Student: The target is TsaE, a tRNA threonylcarbamoyladenosine biosynthesis protein from Acholeplasmataceae.

Target sequence: MIKKTHHQSETIELGKWLGHKVKNQKAVILLEGDLGAGKTTFTKGIALGYGITRNISSPTFTIMKSYQVEEKQMHHLDLYRLDEHTEDYDLEEYIQEGDLVVIEWPNQAPQLIPLEYIKVKLTYLGDENREISITSVGKSYEKLGL

Starting binder: GELVFEVVNDPGLSPQEMIRNLIRQVERARAESTDPVLDQVFEDALAQLRRRLAAGDFHGAVRVFLRFPRKVLKRRREAWRAR

Predicted structure:
């Protein structure tokens, strides 16, 4: 699907909708977009819809944050600054083990990307306006109606 | 409660400073835990991280640290299923 948003709160609400959609299954969500396109804002929405109450942030130099709530965990990876050391961190196994995995800048390490995923592309349209495309790859997500 | 674990790779910090940040997170999780089954999990992780700190081995420390939340979650899932 493709949606246009005109405020940060709308981007959060769309993320919340997606987070709720994946609440009861394993999911990998890839976030593509330039700096300032709203990837972390969308991730805040995803976390809220998934049931995580902690504040989501992606401070400069954070590679990864893991959030555990009851018996589930969410991994939030930001691969913008991760290149030559990717193999040293066993991130492929880490990604496979998360109940919800949200990856910003997935093209920085294409070898880490599983065969099936949800892809969210955020495009800056000026001011607070964004175009957000949500698609899926693989059979695991067909019943979600994306 | 909710637990948060974070890996930061800051070029303005030494490997030792970054490993100390990982250690502090495990220590915080231990201080908040009321599950005695996890006591050995925390102590094993801290011992391994302290060896990496002595060696200045940030990448090895990250590998140890990434496996630590897996062990905590495994125990939380076992406890959840036992209800």
């Amino acid at each position: 699907m493709i949606k246009k948003t005109h405020h940060q709160s709308e981007t959060i609400e769309l993320g919340k909708w997606l987070g709720h959609k994946v609440k009861n299954q394993k999911a990998v969500i890839l976030l593509e977009g330039d700096l300032g396109a709203g990837k972390t804002t969308f991730t805040k929405g995803i976390a809220l819809g998934y049931g995580i109450t902690r504040n989501i942030s992606s401070p400069t130099f954070t590679i990864m944050k893991s959030y555990q709530v009851e018996e589930k965990q969410m991994h939030h990876l930001d691969l913008y600054r991760l290149d030559e050391h990717t193999e040293d961190y066993d991130l492929e196994e880490y990604i496979q083990e998360g109940d919800l995995v949200v990856i910003e800048w997935p093209n920085q390490a294409p070898q880490l990307i599983p065969l099936e995923y949800i892809k969210v592309k955020l495009t800056y349209l000026g001011d607070e306006n964004r175009e957000i495309s949500i698609t899926s790859v693989g059979k695991s997500y067909e019943k979600l109606g994306l | 409660g909710e637990l948060v674990f974070e890996v930061v790779n800051d070029p303005g910090l030494s490997p030792q400073e970054m490993i100390r940040n990982l250690i502090r997170q495990v220590e915080r999780a231990r201080a908040e835990s009321t599950d005695p089954v996890l006591d050995q999990v925390f102590e094993d992780a801290l011992a391994q991280l302290r060896r990496r700190l002595a060696a200045g081995d940030f990448h090895g420390a990250v590998r140890v640290f990434l496996r630590f939340p897996r062990k905590v979650l495994k125990r939380r899932r076992e406890a959840w299923r036992a209800r």

All structures and effects on binding here are computed from a prediction of the interface, not measured.

Binder Asn9 lies against target Ile63 and shares a backbone hydrogen bond with Phe61. Does predicted binding survive Asn9 to Tyr?

Tutor: Yes, and it improves. Tyr9 keeps both contacts, and binder His59 gains a hydrogen bond to target Tyr89, though two contacts elsewhere disappear. The ring may fit this loop position better, but its own contacts don't show why. This variant becomes the baseline.

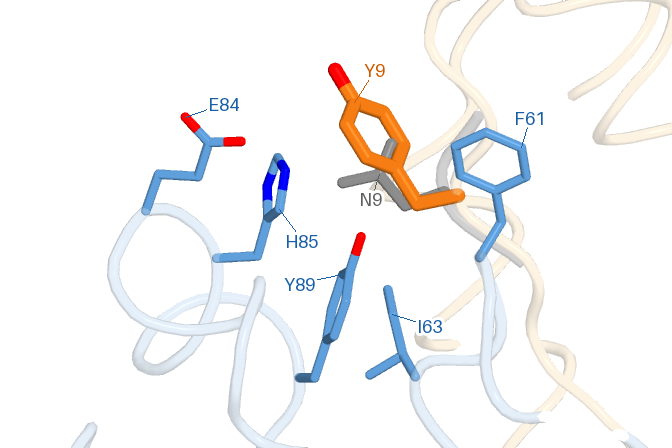
Asn9 to Tyr near target Phe61, Ile63 and Tyr89, with the old side chain gray, the new one orange and target residues blue. Each close-up shows one of several predicted models, with close polar atoms joined by dashes; the discussion ignores those that don't recur across predictions.

Student: In the binder's strand, Phe5 pairs with the backbone of target Ser66 and touches Gln68. Is Phe5 to Gln expected to increase affinity?

Tutor: No; a decrease is expected. Gln5 keeps the pairing and hydrogen-bonds to target Tyr94, but binder Glu2 loses its bonds to target Thr53. Removing the ring may shift how the strand sits.

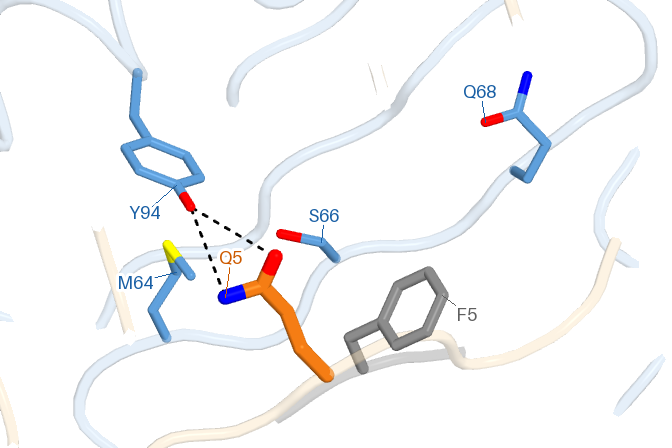
Phe5 to Gln, with target Met64, Ser66, Gln68 and Tyr94.

Student: Binder Leu3, Phe5 and Val7 pair with the target backbone from Ile63 to Gln68, while Arg63 holds target Asp88. What is predicted for Leu3 to Ile, Phe5 to Thr, Val7 to Asn and Arg63 to Asn together?

Tutor: Decline, and a steep one. No reliable binding arrangement emerges. Asparagine generally suits strands less well than valine, but no single substitution can be blamed.

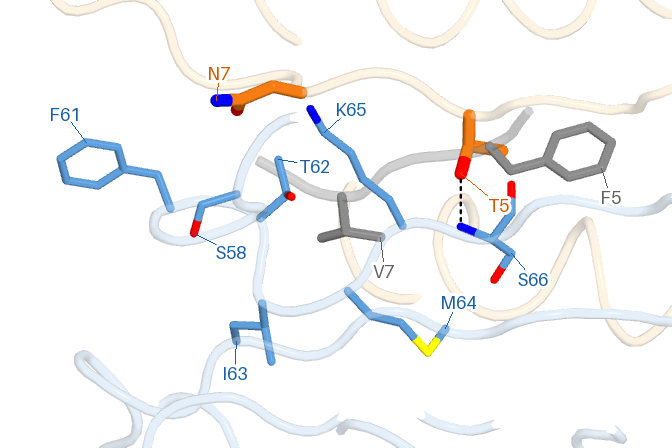
Phe5 to Thr and Val7 to Asn, beside target Ile63, Met64 and Ser66.

Student: Binder Leu73 rests against target Gln68, Glu71, Lys72 and Gln73. True or false: Leu73 to Tyr, combined with Phe5 to Gln, strengthens predicted binding.

Tutor: False; it is modelled as far weaker. Of those four partners, Tyr73 keeps only target Gln73. Its rigid ring may fit poorly, adding to the cost of Gln5.

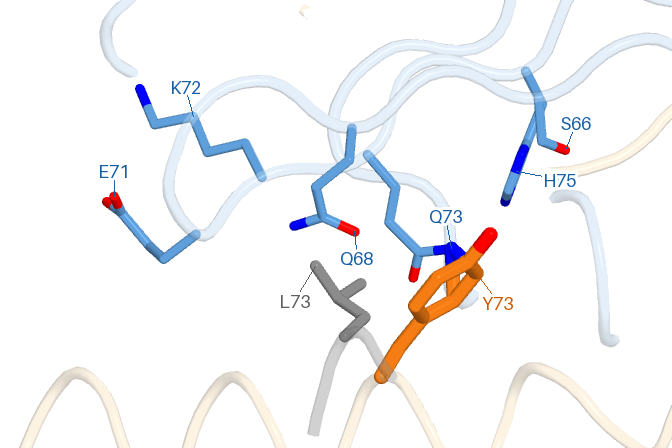
Leu73 to Tyr, with target Gln68, Glu71, Lys72 and Gln73.

Student: Binder Leu3 pairs with target Gln68, and Trp80 leans on target Glu70 and Glu71. Does modelled binding survive Leu3 to Phe and Trp80 to Arg intact?

Tutor: No, it weakens sharply. Phe3 keeps the backbone bond and Arg80 forms a salt bridge with target Glu71, but binder Phe5, His59 and Arg70 each lose a contact. Perhaps an exposed charge pair cannot replace tryptophan's broad surface, or Phe3 disturbs its neighbours.

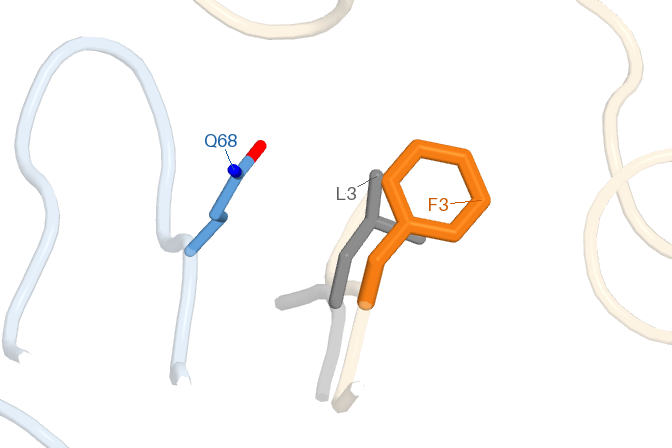
Leu3 to Phe beside target Gln68.

Student: Binder Arg70 forms salt bridges with target Glu93 and Glu97, whereas binder Glu32 has no lasting target partner. Should Glu32 to Asp, Arg63 to Phe, Arg70 to Ala and Leu73 to Ile raise predicted affinity?

Tutor: No; a decrease is expected. Phe63 lies against target Asp88 and Tyr89, but Ala70 only grazes target Tyr94, and Ile73 loses steady contact. Giving up the salt bridges and the neighbouring packing plausibly costs more than the ring adds.

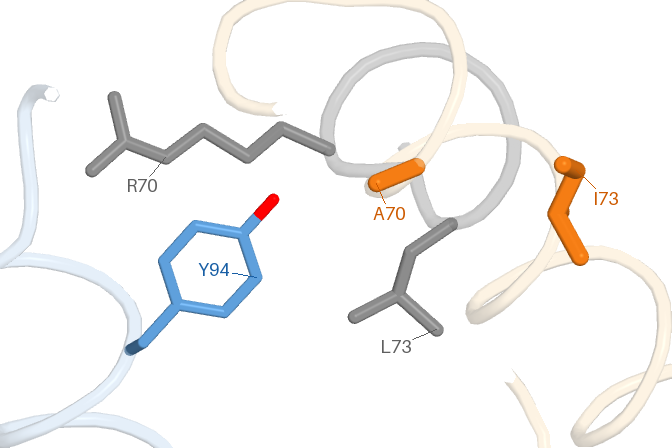
Leu73 to Ile and Arg70 to Ala near target Tyr94, with the old binder laid onto the new pose.

Student: Binder Leu66 sits against target Tyr89 and Tyr94, and its backbone hydrogen-bonds to the latter. Describe the predicted consequence of Leu66 to Gln.

Tutor: Decline, a large one. Gln66 still touches both tyrosines, but the hydrogen bond goes, as does binder Arg70's contact with target Tyr94. In this setting, the amide seems to replace hydrophobic surface without finding a polar partner.

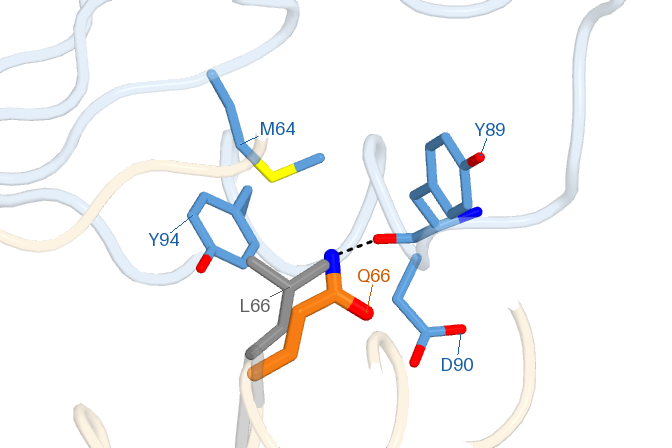
Leu66 to Gln, with target Met64, Tyr89, Asp90 and Tyr94.

Student: Binder Glu6 touches target Lys65, and Asp10 touches target Phe61. True or false: Glu6 to Pro with Asp10 to Gly strengthens computed binding.

Tutor: False; it comes out far weaker, and the binder cannot be placed with confidence. Proline lacks a backbone amide hydrogen and may distort the strand, while glycine may loosen the following loop.

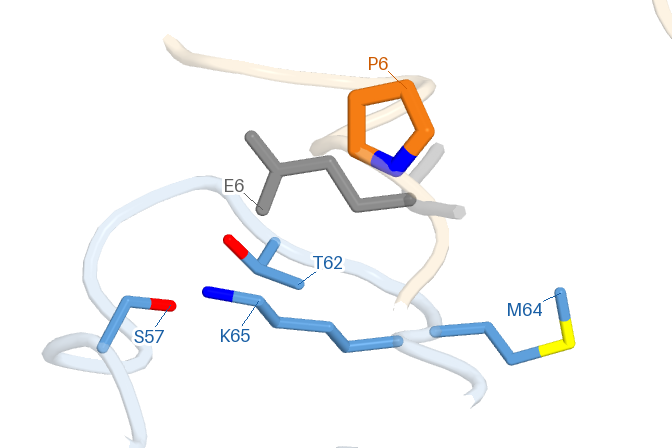
Glu6 to Pro near target Thr62, Met64 and Lys65, with the variant laid onto the earlier design's pose.

Student: Glu32, in the binder's first helix, has no steady hold on the target. Does predicted binding survive Glu32 to Ala?

Tutor: Yes, essentially intact. Ala32 makes no lasting contact either, which probably explains the indifference. The baseline keeps Glu32.

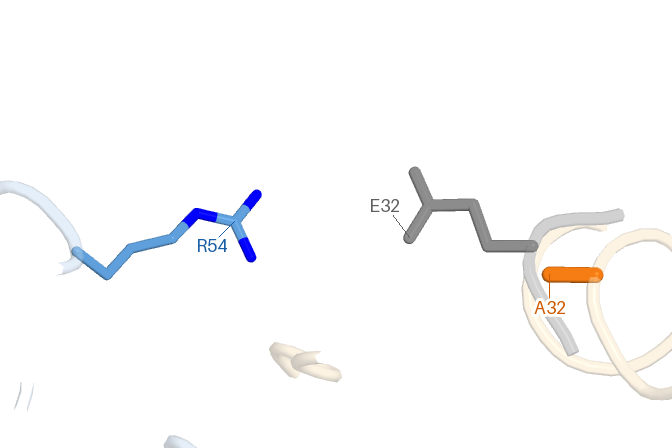
Glu32 to Ala, with target Arg54.

Student: Binder Glu2 hydrogen-bonds to target Thr53 and Arg54, and Val72 brushes target Gln68. Are Glu2 to Gly, Glu6 to Met, Leu66 to Lys and Val72 to Ile expected to increase affinity?

Tutor: No; a large decrease is expected, with no dependable model of the complex. Losing the Glu2 side chain or placing a charge against the target's tyrosines could each contribute.

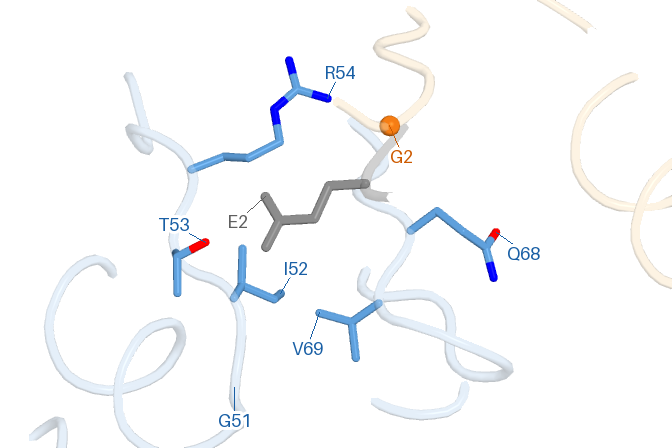
Glu2 to Gly, with target Ile52, Thr53, Arg54 and Val69.

Student: Asp10, in a binder loop, lies against target Phe61. What is the prediction for Asp10 to Phe?

Tutor: Decline. Phe10 still touches target Phe61, while binder Leu73 loses target Gln68. Pairing two aromatic rings sounds attractive, and the local contacts don't explain the drop.

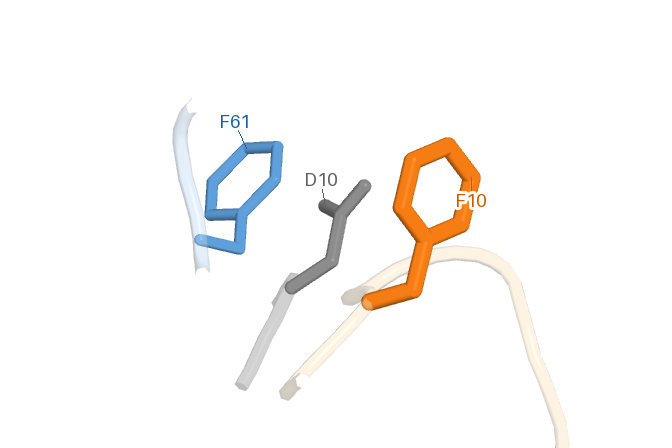
Asp10 to Phe beside target Phe61.

Student: Binder Arg77 bonds to the backbone of target Glu71 and forms a salt bridge with Asp99. Binder Gly1 skims target Gln68 and Glu70, and binder Arg28 has no steady partner there. True or false: Gly1 to Tyr, Leu3 to Thr, Arg28 to Trp and Arg77 to Lys strengthen predicted binding.

Tutor: False; it is computed to be far weaker. Tyr1 adds a backbone bond with target Glu70 and Thr3 stays paired, but Lys77 hardly reaches target Glu71. Lysine may be unable to span two partners as arginine does, although that substitution isn't isolated.

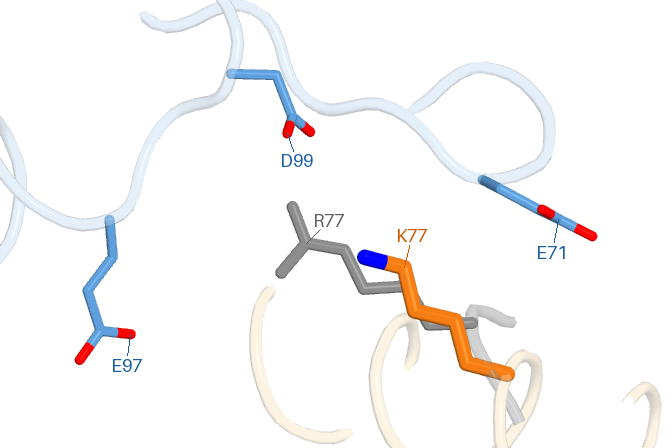
Arg77 to Lys, with target Glu71, Glu97 and Asp99.

Student: Binder Arg63 holds target Asp88, and Leu66 meets target Tyr89 and Tyr94. Does modelled binding withstand Arg63 to Ala with Leu66 to Lys?

Tutor: No, it weakens greatly. Ala63 has no steady contact, and Lys66 leaves the tyrosines for target Asp90. The binder's helix appears to lose two footholds at once.

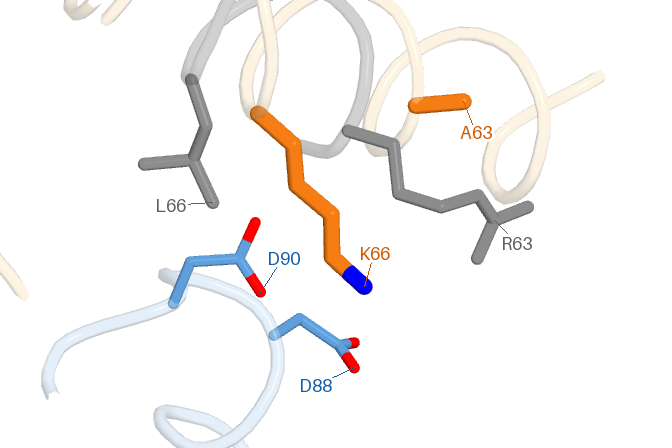
Leu66 to Lys and Arg63 to Ala near target Asp88 and Asp90, with the old binder laid onto the new pose.

Student: Binder Val8 touches target Phe61; Glu2 holds target Thr53 and Arg54, Arg70 target Glu93 and Glu97, and Leu73 the area around target Gln68. Are Glu2 to Asp, Val8 to Ala, Arg70 to Tyr and Leu73 to Met expected to increase affinity?

Tutor: Yes, an increase is expected, and all four enter the baseline. Asp2 forms a salt bridge with target Arg54, Ala8 makes only glancing contacts, and Tyr70 lies against the two target glutamates. Met73 spreads over target Ser66, Tyr67, Gln68 and Gln73. Flexible methionine may follow that surface better, but the credit belongs to the set.

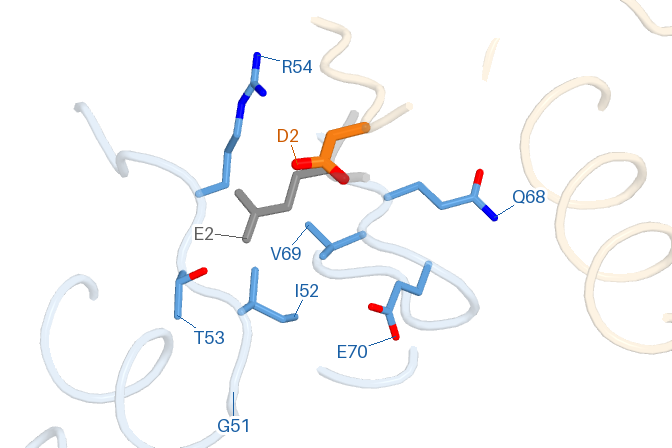
Glu2 to Asp, with target Thr53, Arg54 and Val69.

Student: Binder Leu66 now touches target Met64, Tyr89, Leu91 and Tyr94, with Tyr70 against target Glu93 and Glu97. What is predicted for Leu66 to Gln with Tyr70 to Arg?

Tutor: Improvement, so this becomes the baseline. Gln66 hydrogen-bonds to the backbone of target Tyr89 and keeps the bond to Tyr94, while Arg70 forms salt bridges with target Asp90 and Glu97. The earlier, unfavorable Gln66 variant also had Arg70, so the difference lies in binder Asp2, Ala8 and Met73. These may seat the binder so that the amide finds a partner.

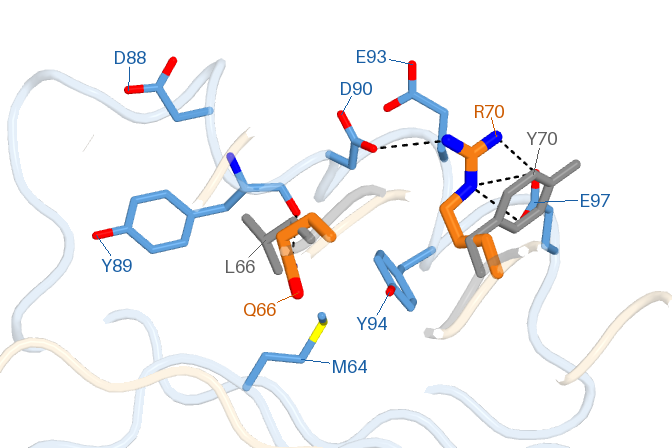
Leu66 to Gln and Tyr70 to Arg, with target Tyr89, Asp90, Tyr94 and Glu97.

Student: Binder Phe5 pairs with target Ser66, Glu6 bonds to target Thr62, His59 touches target His85, and Gln66 holds the tyrosines. True or false: Phe5 to Ser, Glu6 to Arg, His59 to Tyr and Gln66 to Tyr strengthen predicted binding.

Tutor: False; it is modelled as far weaker, with the binder's placement uncertain. Arg6 may repel target Lys65, and Tyr66 may crowd the target's tyrosines, but there are no reliable contacts to confirm either.

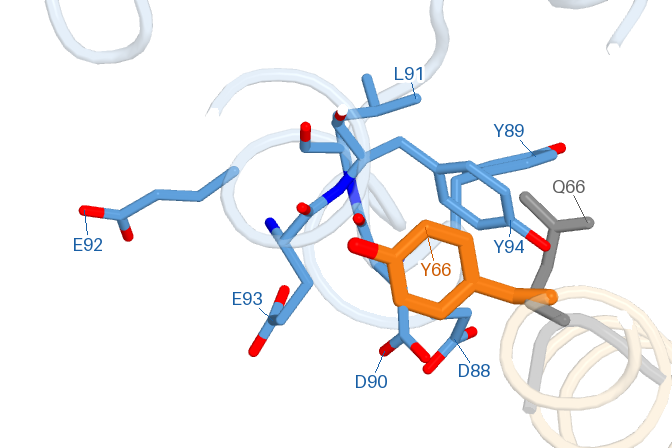
Gln66 to Tyr near target Tyr89, Asp90 and Tyr94, with the variant laid onto the earlier design's pose.

Student: Binder Glu6 touches target Thr62 and Lys65, Ala8 target Phe61, and His59 target His85, while Arg70 bridges target Asp90 and Glu97. Does computed binding survive Glu6 to Asp, Ala8 to Ile, His59 to Tyr and Arg70 to Asn intact?

Tutor: No, it weakens severely. Asp6 gains a salt bridge with target Lys65, Ile8 keeps target Phe61, and Tyr59 adds target Asp88 and Tyr89. Asn70 swaps its salt bridges for hydrogen bonds to target Gln73 and His75. Lost charge is an incomplete explanation, since neutral Tyr70 appears in an improved variant; shorter reach may matter, as may the other substitutions.

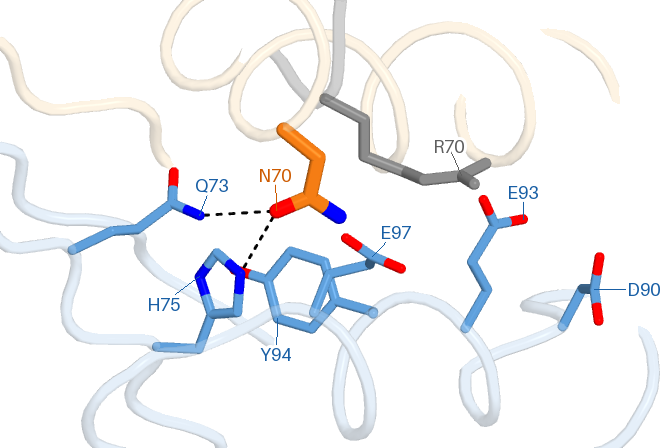
Arg70 to Asn, with target Gln73, His75, Asp90 and Glu97.

Student: Which design comes out best overall?

Tutor: The one carrying Glu2 to Asp, Val8 to Ala, Asn9 to Tyr, Leu66 to Gln and Leu73 to Met. It is predicted to bind far better than the start, with a confidently modelled interface.

Final sequence: GDLVFEVAYDPGLSPQEMIRNLIRQVERARAESTDPVLDQVFEDALAQLRRRLAAGDFHGAVRVFQRFPRKVMKRRREAWRAR

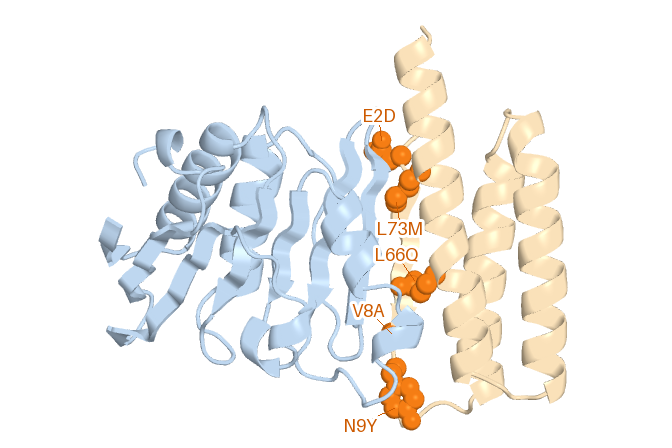
The whole final complex, with the target pale blue, the binder pale orange and side chains that differ from the start as orange spheres.

Student: What does this target want from a binder?

Tutor: The predictions favor a strand and a helix acting together. Binder positions 3, 5, 7 and 9 pair with the target backbone from Phe61 to Gln68, with Phe preferred at 5 and Tyr at 9. The better designs keep acidic residues at 2 and 6, near target Arg54 and Lys65, and Asp at 10.

Along the binder's helix, the predictions favor arginines at 63, 70 and 77, reaching target Asp88, Asp90, Glu97 and Asp99, along with flexible Met at 73 and broad Trp at 80. Position 66 meets target Tyr89 and Tyr94 and suits Leu, or Gln where it can hydrogen-bond.

They disfavor Gln at 5 and Phe at 10. On the less certain evidence of combined substitutions, they also disfavor proline in the strand, Lys at 66 or 77, short side chains at 63 or 70, and Tyr or Ile at 73.